Mutating a minibinder against an SRPBCC family protein

The target was an SRPBCC family protein: MSDPQVLVERRVAATPERVWQVLTDPEGAAGALRGVSGIEVLTPGPFGVGTRWRETRTSAWRSGGFGRSGGAGRGGKGGRGTTEEVYVTAYDPPHRFVAEADAPGVHYVAQFTVVPDLDDTAVLRVALTATATGGTSRLLARLFGHLGAGTAAAVQQDVADLAAAAERGAGRPG

The starting binder had this sequence: MSEEEREKRLRELKREYRIVTAMFKRDLLFMPYMSPGERKEVLRAYGDAFAELGELFIEHLKSQ

Every structure and change in binding described here was predicted by computation, and none was measured.

Mutant 1. We begin with E38→Y + R39→H, in the binder's second helix. E38 rested against target A149, while R39 had no lasting contact. With these mutations, the binder was predicted to bind less readily, and the starting design remained the current lead. Y38 still met A149 and H39 stayed free, but binder Y33 lost target G150. The contacts offered no clear explanation.

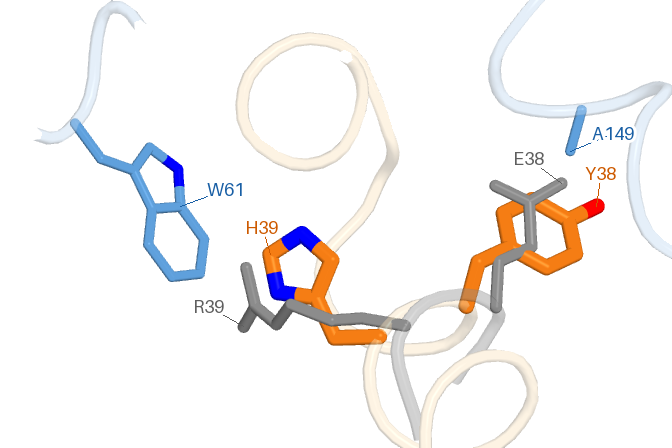
E38→Y + R39→H near target W61 and A149, with old side chains gray, new ones orange and target residues blue. Each close-up shows one of several predicted models, with close polar atoms joined by dashes; the text goes by what most predictions agree on, which may be fewer bonds.

Mutant 2. L28→F + L29→Q + Y33→F changed the first helix. L28 grazed target S59 and W61, L29 lay on target R57 through S59, G81 and T82, and Y33 covered target G150, A153, A154 and Q157. Predicted affinity fell sharply. No reliable bound arrangement emerged, so no single mutation could be blamed.

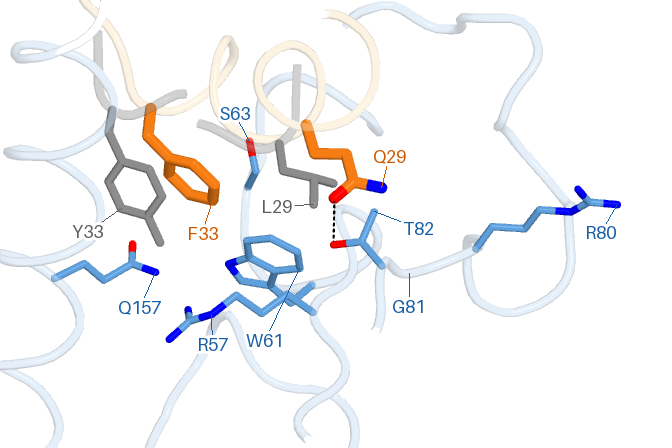
L29→Q + Y33→F with target R57, W61, T82 and Q157.

Mutant 3. L29→N alone replaced that same leucine on the target's strands. The binding prediction was a gain, and this became the current lead. N29 hydrogen-bonded to target T82 and the backbone of R57, while still packing on R57 and T58. A short amide probably satisfied polar groups that leucine could only cover.

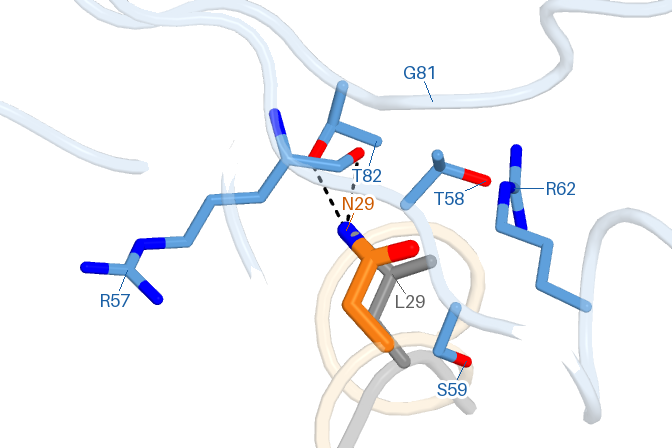
L29→N with target R57, T58 and T82.

Mutant 4. A22→S added a hydroxyl to an alanine sitting on target P104. The modelled interface bound worse. S22 kept that contact, but binder M23 lost P104 and binder R26 stopped packing on target E84. A hydroxyl may have been a poor match for the nonpolar proline ring.

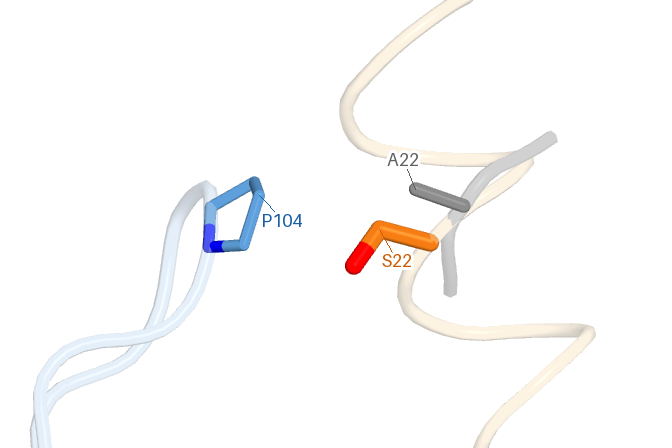
A22→S beside target P104.

Mutant 5. Next came I19→V + R26→F. I19 touched target L140, and R26 lay against target E84, A103 and Y108, with a salt bridge to E84 and a hydrogen bond to Y108. Once both were introduced, the binder was predicted to be neither clearly tighter nor weaker, and the current lead stood. V19 kept L140, while F26 packed on the arginine's partners plus target P104. Aromatic packing perhaps offset the lost polar bonds.

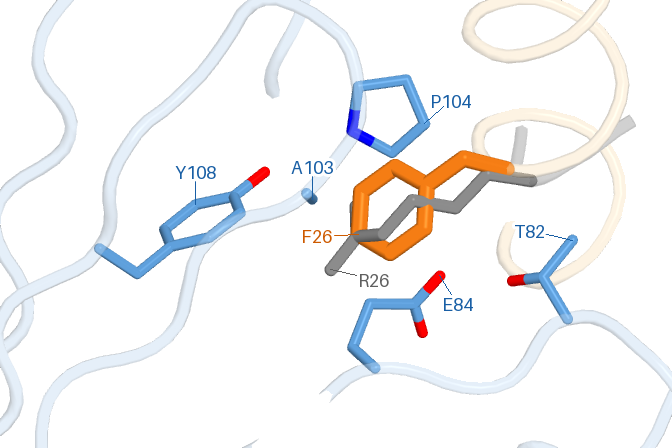
R26→F with target E84, A103, P104 and Y108.

Mutant 6. E16→M + M23→E + N29→Q altered a hydrogen bond to target S137, a methionine against target P104, L143 and L147, and the asparagine bonded to target R57 and T82. This mutant was expected to bind far less readily, and it could not be placed with confidence. A charge among nonpolar residues at position 23 was a plausible cause, though not an isolated one.

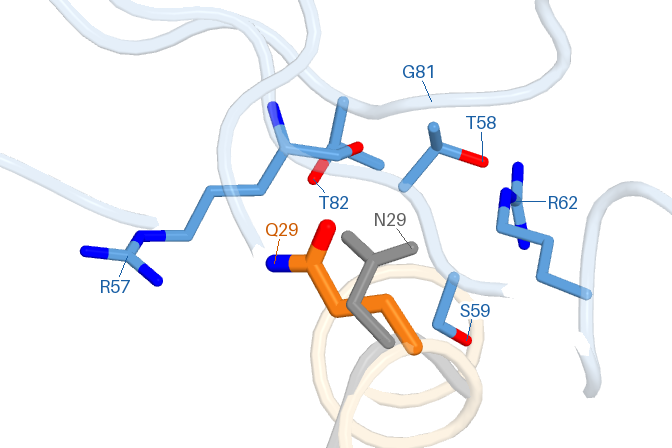
N29→Q, overlaid on the earlier design's pose, with target R57, T58 and T82.

Mutant 7. In Y33→M + V42→D + A49→S, the original tyrosine lay along the target from G150 to Q157, V42 brushed target H146 and A149, and A49 sat on target L139 and L143. Computed affinity dropped steeply, leaving no trustworthy complex to inspect. The aspartate and serine may have been too polar for this largely hydrophobic face.

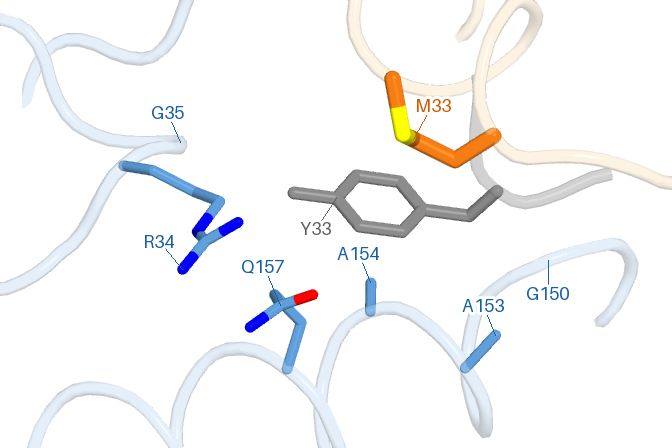
Y33→M, overlaid on the earlier design's pose, with target G150, A153, A154 and Q157.

Mutant 8. E16→D + F30→H + A45→F replaced residues touching target S137, A154 and H146, respectively. The prediction was a large loss of binding, with no dependable placement. A shorter reach at 16, a more polar ring at 30 or extra bulk at 45 could each have contributed.

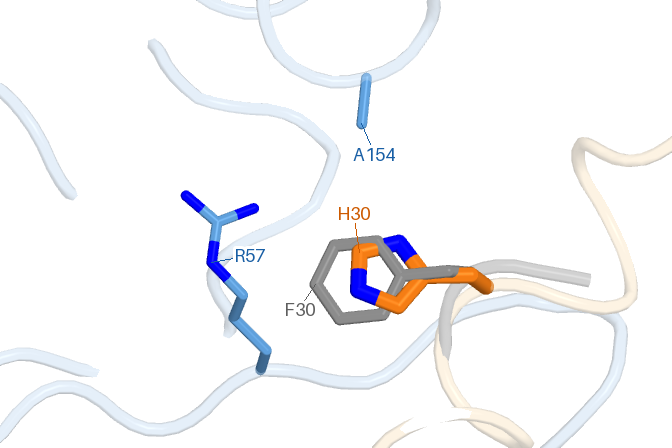
F30→H, overlaid on the earlier design's pose, with target R57 and A154.

Mutant 9. A45→Y changed only the alanine against target H146. The computed interface bound far worse, and its geometry was uncertain. There was probably no room for a ring where the second helix approached the target, which also cast suspicion on the preceding A45→F.

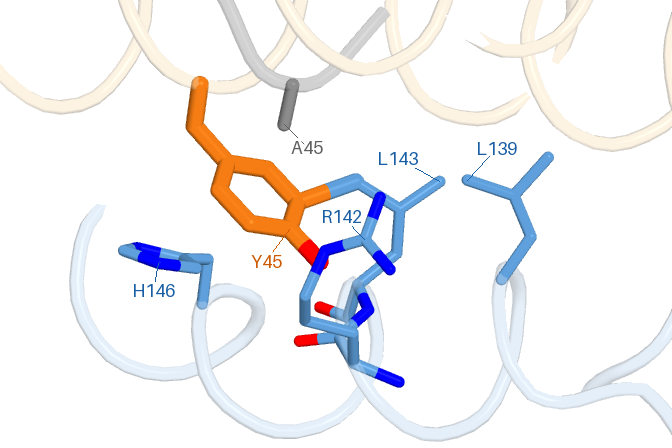
A45→Y with target L139, R142, L143 and H146.

Mutant 10. R18→E reversed the charge of a first-helix residue with no persistent target contact. With it in place, predicted binding was about as tight as before, and the mutation was not kept. E18 found no partner either, which likely explained the indifference.

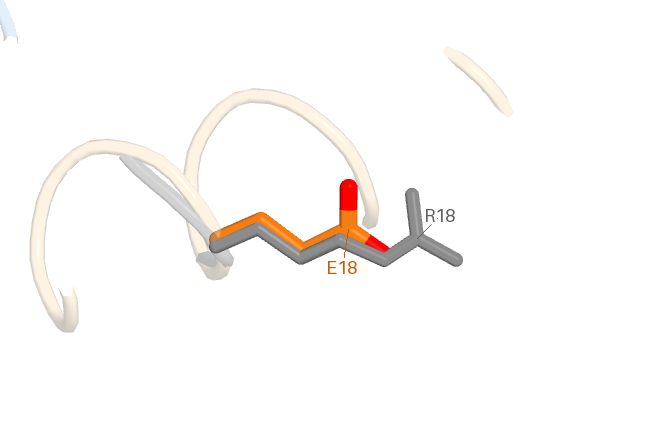
R18→E, with no target residue near enough to draw.

Mutant 11. M23→L exchanged the methionine on target P104, L143 and L147 for another hydrophobic residue. The binder was now predicted to engage far less readily. L23 only skimmed target P104, V106 and L147, and binder R26 lost its packing on target E84 and A103. The site apparently needed methionine's flexible reach, which branched leucine could not supply.

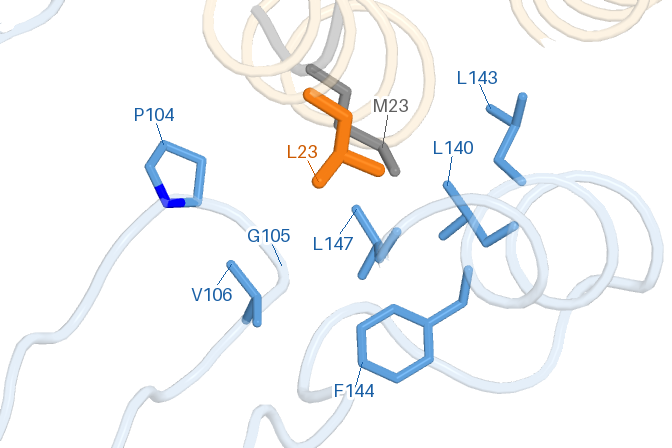
M23→L with target P104, V106, L143 and L147.

Mutant 12. E38→M + E52→D changed two second-helix glutamates. E38 touched target A149, while E52 leaned on target L139 and formed a salt bridge with target R142. Predicted affinity went down. M38 kept A149, and D52 kept the salt bridge but lost L139. The shorter acid may have sacrificed useful packing, although its effect was not separated from that of M38.

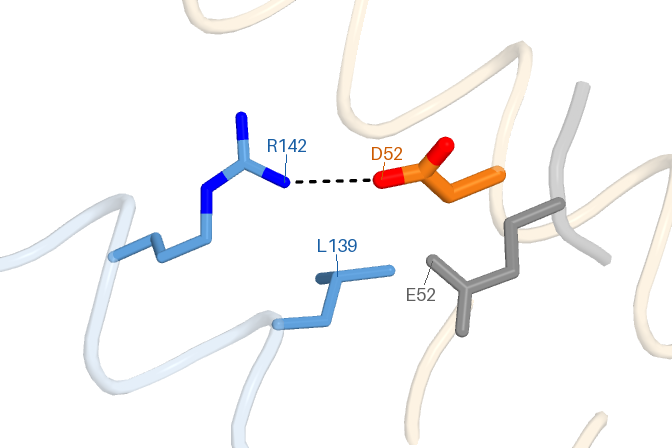
E52→D with target L139 and R142.

Mutant 13. P32→N + Y33→M replaced a proline on target S59 and W61 and the tyrosine on target G150, A153, A154 and Q157. The computed verdict on binding was a loss. N32 touched target A60 instead, and M33 gave up G150. Either ring may have fitted the surface better than its flexible replacement.

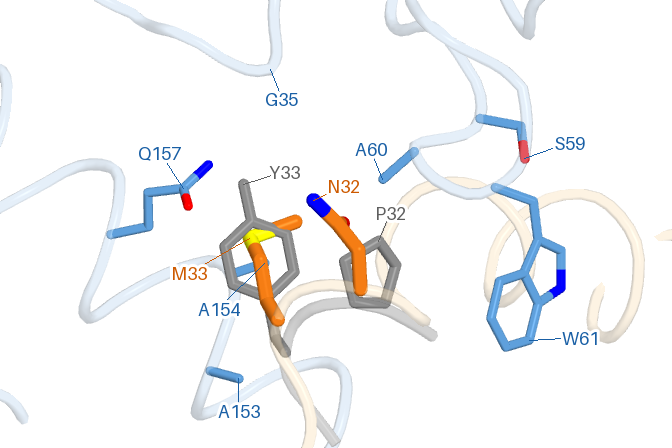
P32→N + Y33→M with target A60, W61, A153, A154 and Q157.

Mutant 14. Before E16→Q + I19→V + D27→Q, E16 bonded to target S137, I19 met target L140 and D27 hardly reached target L147. The modelled interface bound better, and all three mutations entered the current lead. Q16 and V19 preserved the old contacts, while Q27 packed on L147 and hydrogen-bonded to the backbone of target H146. That longer, neutral side chain offered an attractive explanation, but the gain belonged to the trio.

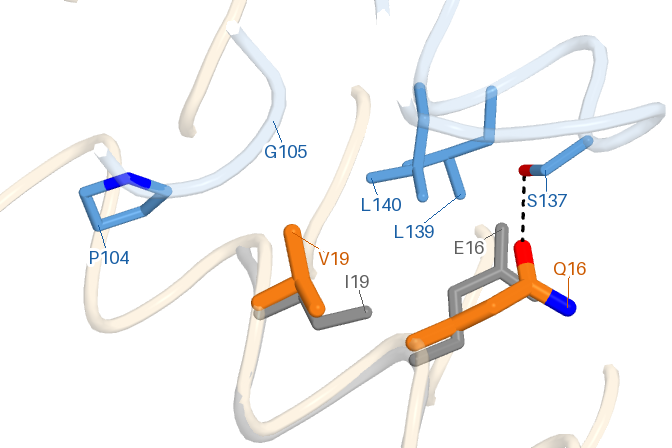
E16→Q + I19→V with target S137, L139 and L140.

Mutant 15. Q27→N + P32→E + A49→R shortened the glutamine at target H146 and L147, removed the proline from target S59 and W61, and enlarged the alanine on target L139 and L143. Once these were introduced, the design became a far weaker binder in the prediction, with no convincing bound position. A bulky, charged arginine against two leucines was one possible cause.

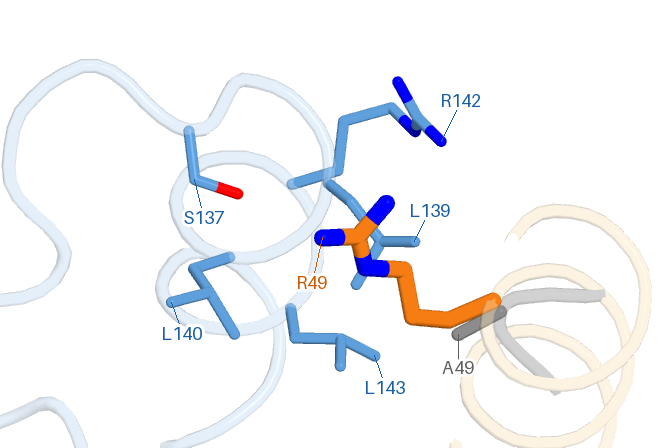
A49→R, overlaid on the earlier design's pose, with target L139, R142 and L143.

Mutant 16. F30→L removed a ring lying against target R57 and A154. This binder was expected to bind less readily. L30 made only glancing contacts, including A154, and binder N29 stopped packing on R57. Leucine seemed too small to span the gap that phenylalanine had filled.

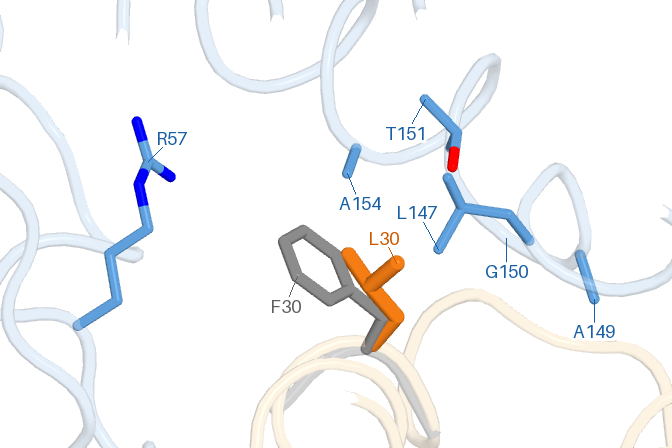
F30→L with target R57, L147 and A154.

Mutant 17. V20→A + R26→F trimmed a valine on target L143 and replaced the arginine bonded to target E84 and Y108. Predicted affinity rose, and both mutations were kept. A20 only brushed target L140 and L143, while F26 packed on target E84, A103, P104, Y108 and L147. Binder Q16 settled against target S137 and L140, though binder N29 lost its bond to the backbone of target R57. Since R26→F had brought no gain in mutant 5, the benefit may have depended on A20, Q16 or Q27.

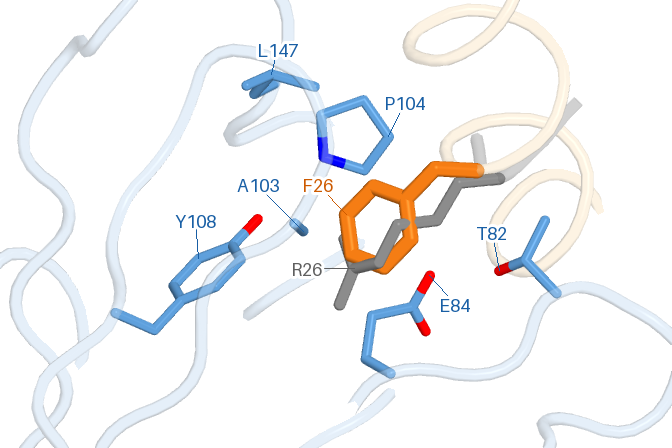
R26→F with target E84, P104, Y108 and L147.

That mutant was the best overall, carrying E16→Q + I19→V + V20→A + R26→F + D27→Q + L29→N. Its interface was confidently modelled, and it was predicted to bind far better than the starting design.

Its sequence was: MSEEEREKRLRELKRQYRVATAMFKFQLNFMPYMSPGERKEVLRAYGDAFAELGELFIEHLKSQ

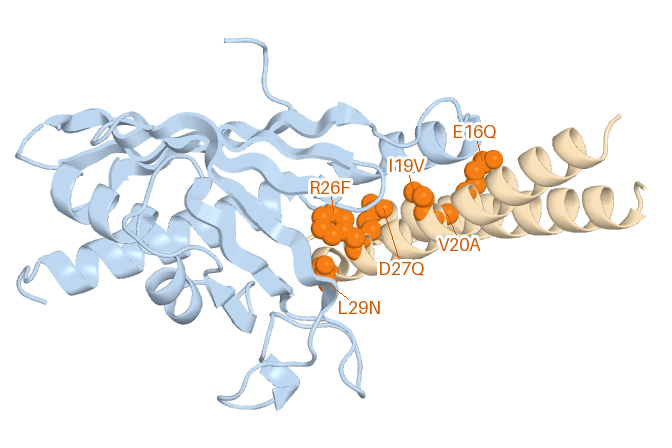
The final complex, with the target pale blue, the binder pale orange and side chains that differ from the start as orange spheres.

So what did this target want from a binder? On the first helix, the predictions favored well-fitted nonpolar side chains: alanine at 22 against target P104, methionine at 23 reaching target L143 and F144, and phenylalanine at 30 between target R57 and A154. Beside the target's strands, they favored a short hydrogen-bonding asparagine at 29. Phenylalanine at 26 with alanine at 20, glutamines at 16 and 27 with valine at 19, and the retained P32 and Y33 were supported only in combination.

On the second helix, the favored designs kept small alanines at 45 and 49, facing target H146, L139 and L143, and a glutamate at 52 that reached both target L139 and R142. The predictions argued against serine at 22, leucine at 23 or 30, and a large ring at 45. More tentatively, because those mutations came in groups, they also disfavored charges at binder positions 23, 42 and 49.